# Reading the interface between a nanobody and a MerR family regulator

Our target is a MerR family transcriptional regulator from Lactobacillaceae, or possibly one domain of it. The site we are looking at is mostly helical, with a stretch of loop alongside, and the binder is a nanobody.

Here is the target: MNIQQVAAELLISPDTIRRWERLGMIPPIKRDNNGIRNLTKRDLQWLKFAKLLHAMNISSDFQIEYVKLVMLGKYATLARQTFVEEKLAQLQADYQCLVKQIKQIEQLVENEELD

And here is the starting nanobody: DVQLVESGGGLVQPGGSLRLSCAASGFTDNIDAMGWFRQAPGKEREFIGAILLSSGITFYAVSVKGRFTISRDNSKNTLYLQMNSLRPEDTAVYYCAAMGVNTRTLELEAYWGQGTLVTVSS

The predicted pose of the binder on its target:
């Protein structure tokens, strides 16, 4: 698939795909004999993952480091698992904190303390 | 050109400790990690552990986790391997490696030092 087709399918701009590759937020995309990006099914999965993390407001630094661990393959299998597990635990803790903050705001509104 | 020079190898008794050093120079922008490998006589080269240069994240093979620690001195561009609780099965030639992914081929490329011998024997 070409970059325009993938961009249209994922509802992201071709410039976003190029930027994400340049920053290392996805693994490098293979080029054909003419130097044009030839995106595979695996590239599409990586772009969907990058889009998901971006929508979850996960920092690009986490994503860049995760990609580096993936590219190190079998040497980094446990490190990849640990890295993701620690991030998931952080997100779960942040979610619990956010729920508490929303309840506090709801109480202030109910008591007319944010008028 | 990437150059890696290991030092610190030698003879040590079981249960002892040893610190290896790897002086590095000539890194290109495509180098993402440095690490240690070892090769015992008649065996394949074994991954020991590595550090990501950008974040400082370290990771280790199961066989050495808890006993070996990787650290880096950014000011001297030197990688260290602290080996504790050494066993006879840790006897090997230890190699420093610099690793990165070639963006055109998508293959992991490694640059190697000459190795330093560690012998664990009573």
């Amino acid at each position: 698939m070409n970059i325009q087709q993938v961009a249209a399918e994922l509802l992201i701009s071709p410039d976003t795909i190029r930027r994400w590759e340049r920053l290392g937020m996805i693994p490098p995309i293979k080029r054909d004999n003419n130097g044009i990006r030839n995106l595979t099914k695996r590239d599409l999965q990586w772009l969907k993952f990058a889009k998901l993390l971006h929508a979850m407001n996960i920092s690009s630094d986490f994503q860049i480091e995760y990609v580096k661990l993936v590219m190190l393959g079998k040497y980094a299998t446990l490190a990849r698992q640990t890295f993701v597990e620690e991030k998931l635990a952080q997100l779960q803790a942040d979610y619990q904190c956010l729920v508490k903050q929303i309840k506090q705001i709801e109480q202030l509104v109910e008591n007319e303390e944010l008028d | 050109d990437v150059q890696l020079v290991e030092s610190g190898g030698g003879l040590v008794q079981p249960g002892g400790s040893l610190r290896l050093s790897c002086a590095a120079s000539g890194f290109t922008d495509n180098i993402d990690a440095m690490g240690w490998f070892r090769q015992a006589p008649g065996k394949e080269r074994e991954f020991i552990g590595a550090i990501l240069l950008s974040s400082g994240i370290t990771f280790y093979a199961v066989s050495v986790k808890g006993r070996f620690t990787i650290s880096r001195d950014n000011s001297k561009n030197t990688l260290y391997l602290q080996m504790n609780s050494l066993r006879p099965e840790d006897t090997a030639v230890y190699y420093c490696a610099a690793m990165g992914v070639n963006t055109r081929t998508l293959e992991l490329e490694a640059y190697w030092g000459q190795g330093t011998l560690v012998t664990v024997s009573s």

Every structure and outcome we discuss is a computed prediction, not a measurement. Numbering runs sequentially along each chain and follows no antibody scheme.

The target's helices offer hydrophobic and aromatic side chains, including L69, M71, L72, Y75 and F83, along with the charged E65, K68 and E86. Its loop contributes P28, I29 and K30. The nanobody meets this surface with its binding loops, CDR1, CDR2 and CDR3, and with part of its framework. At each step we make a mutation in the running best, initially the starting design, and compare the two.

## 1. A33→T

As for A33→T, in CDR1, the nanobody is predicted to end up binding worse. The alanine rests against target L72, and with threonine there, the complex cannot be modelled with confidence. Threonine adds a branch and a hydroxyl, but we have no reliable new contacts to tell us whether either is responsible. We keep alanine.

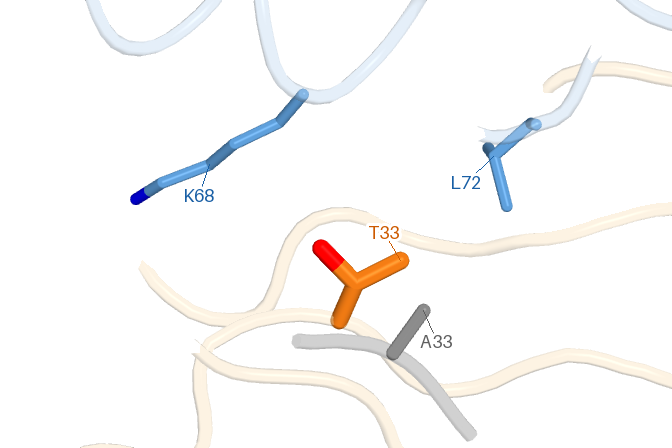
A33→T beside target K68 and L72, with the old side chain in gray, the new one in orange and target residues in blue. Throughout, dashed lines are the polar contacts of just the one model drawn; the description keeps to bonds found in a majority of the models.

## 2. L52→R

The L52→R variant, in CDR2, is predicted to bind less tightly than the running best. Leucine lies against target L69, while the arginine variant finds no dependable placement. A long, charged side chain is probably a poor partner for that hydrophobic spot, and leucine stays.

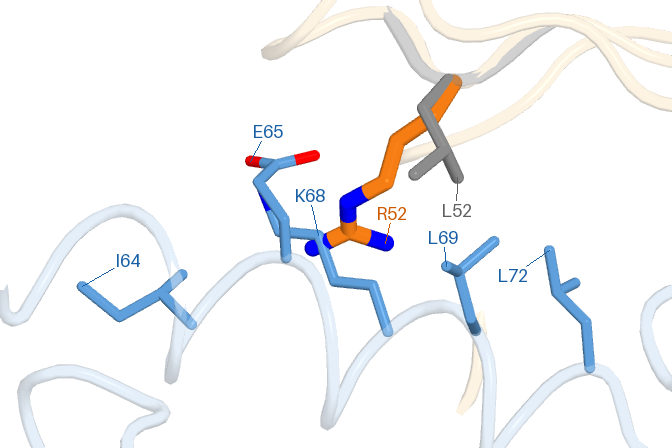
L52→R laid onto the earlier design's pose, with target I64, E65, K68, L69 and L72.

## 3. I57→V

Should I57→V be adopted, we expect the target to be held more weakly. This CDR2 isoleucine touches the ring of target F83, and with valine the binding geometry becomes uncertain. Valine is a carbon smaller, so it may fall short of the ring. We leave this mutation behind.

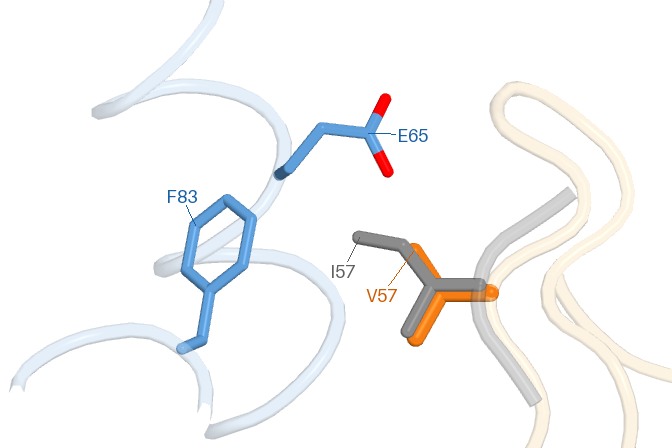
I57→V with target E65 and F83.

## 4. L106→F

Our model suggests that L106→F hinders recognition of the target. We are now in CDR3, where leucine sits against P28 and K30 of the target's loop. The phenylalanine variant gives no trustworthy arrangement, perhaps because a rigid ring fits that loop less readily. We retain leucine.

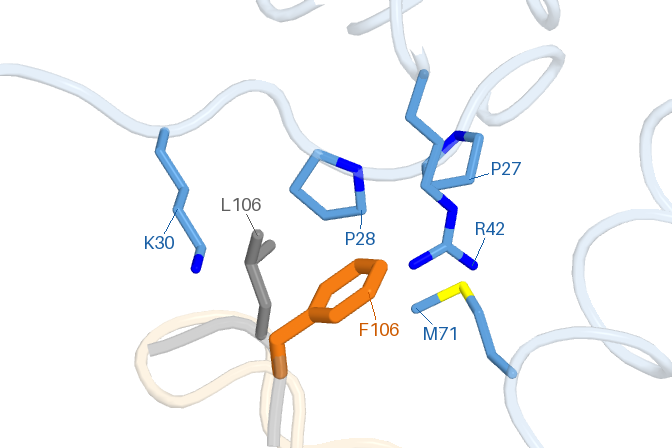
L106→F with target P27, P28, K30, R42 and M71.

## 5. S55→K

The model suggests that S55→K leaves affinity lower than before. This CDR2 serine both touches target E65 and forms a hydrogen bond with it. You might expect lysine to make a salt bridge there, but no convincing complex emerges. An opposite charge may be of little use on a side chain too long for the space, and serine remains.

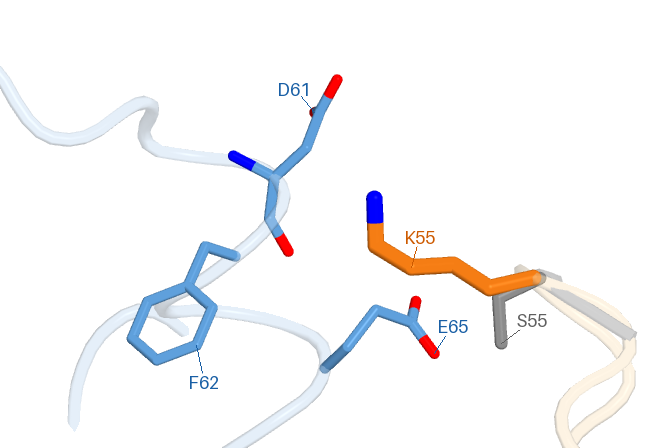
S55→K laid onto the earlier design's pose, with target D61, F62 and E65.

## 6. L106→W

When L106→W is applied, contact with the target is expected to weaken. We give up leucine's fit against target P28 and K30, and cannot say where tryptophan settles. Both aromatic replacements fare worse, which suggests that this part of the site prefers a smaller, aliphatic partner. The running best is unchanged.

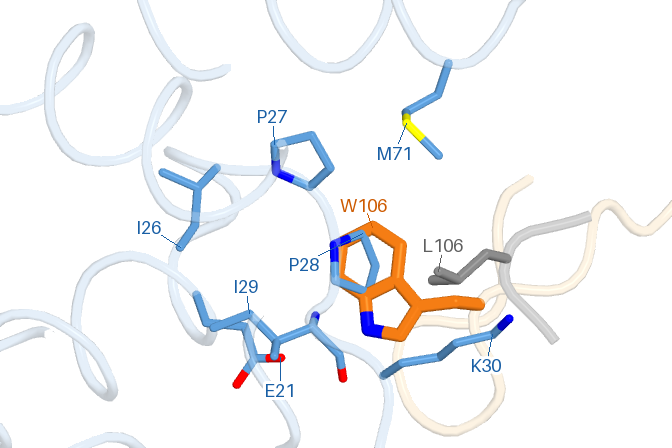
L106→W laid onto the earlier design's pose, with target residues including P28, I29, K30 and M71.

## 7. A33→F

As for A33→F, the modelled nanobody ends up binding worse. Alanine meets target L72 with just a methyl group, and the variant has no well-defined binding mode. Phenylalanine is hydrophobic too, so the likelier difficulty is its bulk. We set it aside.

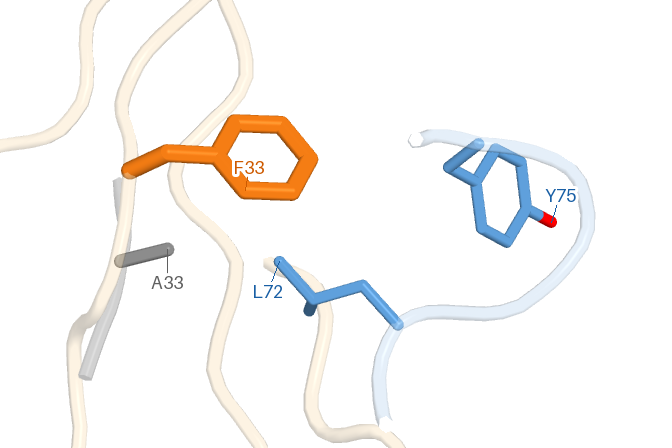
A33→F with target L72 and Y75.

## 8. S55→Q

The S55→Q variant is computed to bind less tightly than the running best. Glutamine could in principle replace serine's hydrogen bond to target E65, but the structure is too uncertain to show that. Like lysine, it is much longer than serine, so we can infer that a short side chain suits this position. We stay with the starting design.

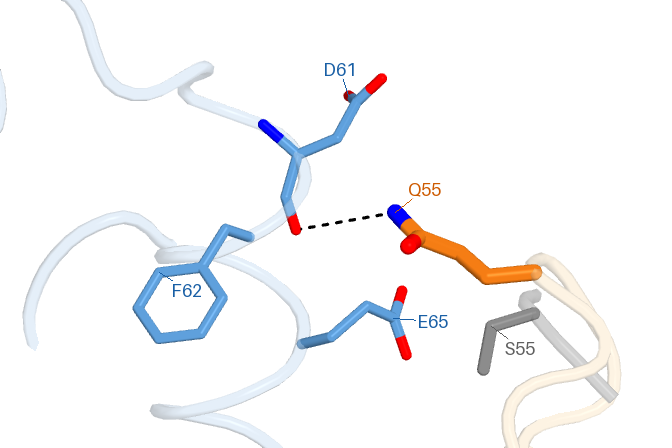
S55→Q with target D61, F62 and E65.

## 9. I57→Y

Should I57→Y be adopted, the prediction is that the target will be held far more tightly. Tyrosine lies against target F83, just as isoleucine does. With the partner unchanged, the gain plausibly comes from a better fit, one broad aromatic ring meeting another. This variant becomes the running best.

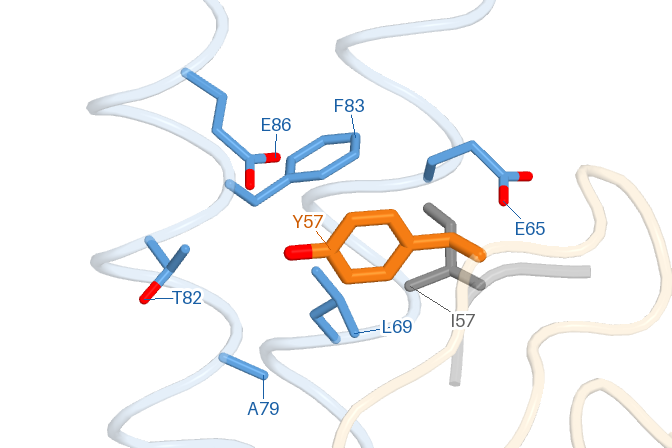
I57→Y with target E65, L69, A79, T82, F83 and E86.

## 10. Y57→E

Our model suggests that Y57→E severely hinders recognition of the target. The ring that meets target F83 is gone, and the nanobody can no longer be placed reliably. Glutamate brings a negative charge to a hydrophobic contact, and the target's nearby E65 and E86 may repel it. We keep tyrosine.

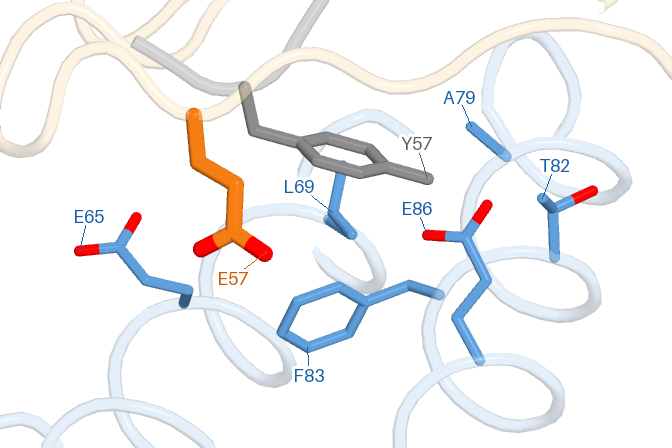
Y57→E with target E65, L69, A79, T82, F83 and E86.

## 11. Y57→L

The model suggests that Y57→L leaves affinity much lower than before. Leucine could offer target F83 a hydrophobic partner, yet this complex is also poorly defined. Isoleucine, valine and leucine all trail tyrosine, so hydrophobicity alone seems insufficient. Tyrosine stays, though we cannot separate the role of its ring from that of its hydroxyl.

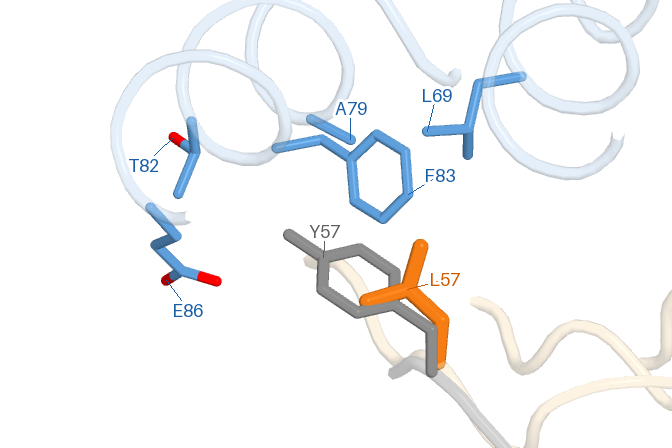
Y57→L with target L69, A79, T82, F83 and E86.

## 12. F59→Y

When F59→Y is applied, predicted binding remains about the same. In the running best, this CDR2 phenylalanine nestles among target L69, L72, A76 and A79. Tyrosine keeps all of those except L72 and adds a hydrogen bond to the backbone of target Y75.

Contacts shift elsewhere too. Binder Y57 gains a hydrogen bond to target E86, and binder A110 now touches target Y75. Meanwhile, binder D32, A33 and F47 lose their respective contacts with target K68, L72 and Y75. The gains and losses appear to cancel, so a new hydrogen bond need not make a better design. We keep phenylalanine.

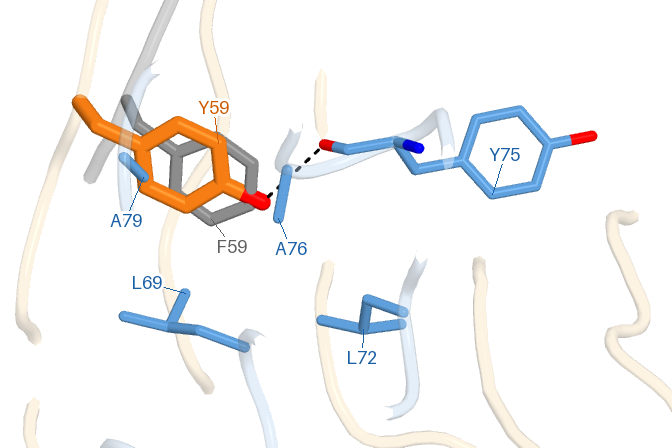
F59→Y with target L69, L72, Y75, A76 and A79.

## 13. L52→V

As for L52→V, the nanobody ends up binding far worse in the prediction. In the running best, leucine reaches target E65 and L69, whereas valine leaves the docking in doubt. Valine is hydrophobic but shorter, and arginine is long but charged, so the position seems to need both reach and nonpolar character. Leucine keeps its place.

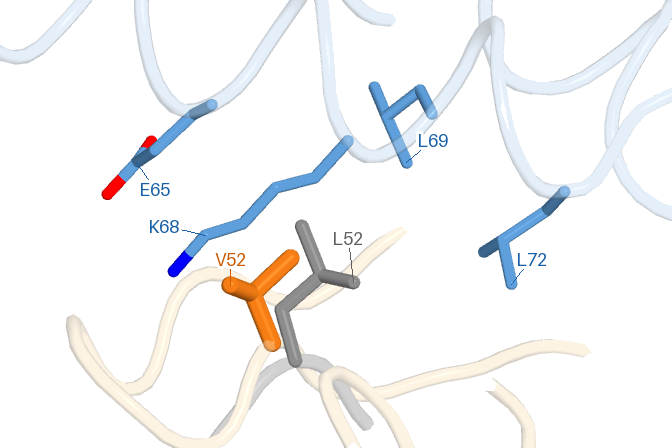
L52→V with target E65, K68, L69 and L72.

## 14. V101→L

The V101→L variant is expected to bind about as tightly as the running best. Valine, in CDR3, touches target M71, and leucine holds that contact while extending to target P28. There seems to be room for the extra carbon, but the added contact brings no clear benefit. We continue with valine.

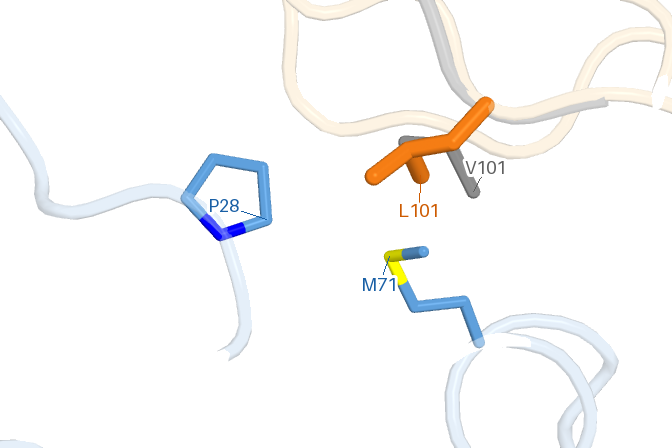
V101→L with target P28 and M71.

## 15. A33→T

Should A33→T be adopted in the present running best, we expect the target to be held more tightly. Threonine rests on target L72 as alanine does, so the contacts alone do not explain the gain.

Recall that this same mutation fares worse in step 1. The only sequence difference between the two backgrounds is tyrosine at binder position 57. Perhaps it steadies the interface enough for a slightly larger side chain to fit snugly against target L72. We carry threonine forward.

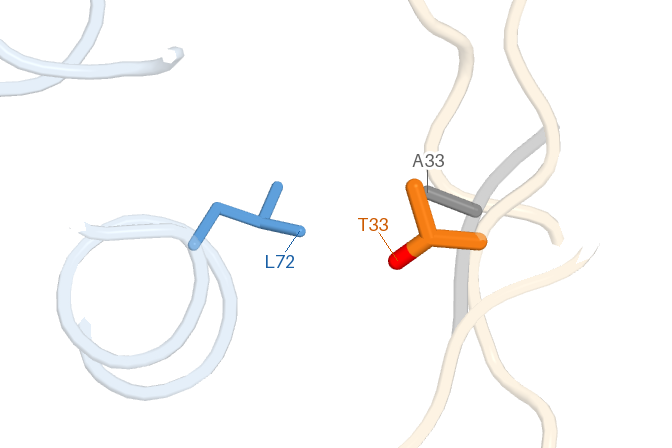
A33→T with target L72.

## 16. A110→I

Our model suggests that A110→I enhances recognition of the target. This CDR3 alanine makes no consistent contact in the running best, while isoleucine reaches target Y75. It joins binder F37, F47 and L108 around that ring, probably covering more of its nonpolar surface. We keep this mutation.

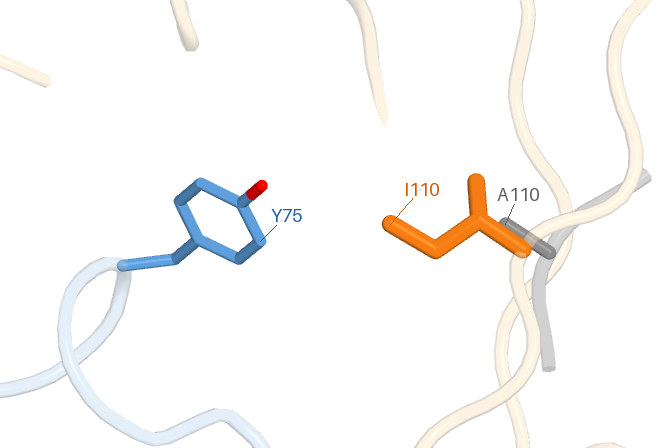
A110→I with target Y75.

## The overall best design

The best design in the series carries A33→T/I57→Y/A110→I. It is predicted to bind far better than the starting nanobody, and its interface is modelled with confidence.

Here is its sequence: DVQLVESGGGLVQPGGSLRLSCAASGFTDNIDTMGWFRQAPGKEREFIGAILLSSGYTFYAVSVKGRFTISRDNSKNTLYLQMNSLRPEDTAVYYCAAMGVNTRTLELEIYWGQGTLVTVSS

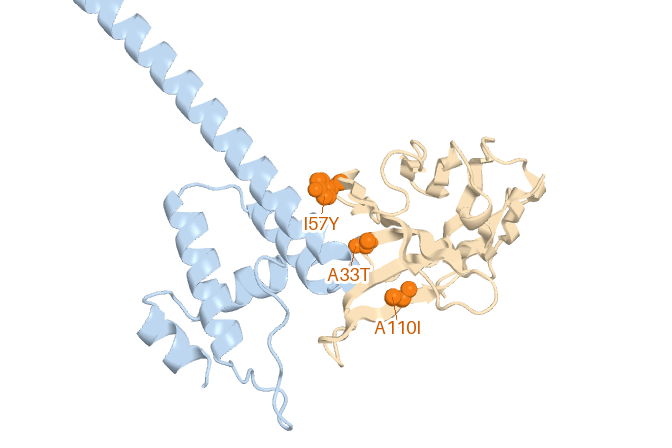
The whole final complex, with the target in pale blue, the binder in pale orange and the side chains of A33→T/I57→Y/A110→I as orange spheres.

## What this target wants from a binder

The predictions favor closely fitted hydrophobic and aromatic side chains along the target's helices. The largest gain comes from tyrosine at binder position 57, against target F83. Elsewhere in CDR2, they favor leucine at 52 against target L69 and a small serine at 55 to hydrogen-bond with target E65. Phenylalanine and tyrosine serve about equally at 59.

Target Y75 is met by binder F37, F47 and L108, which go unvaried here, and isoleucine at 110 is a favorable addition. Valine or leucine at binder position 101 suits target M71, and leucine at 106 suits the target's loop. At binder position 33, facing target L72, the preference is for something small, with threonine ahead of alanine only once Y57 is present.

On the binder, the predictions argue against large rings at 33 and 106, long polar side chains at 55, a charged or shorter residue at 52, and an acidic or aliphatic replacement for Y57.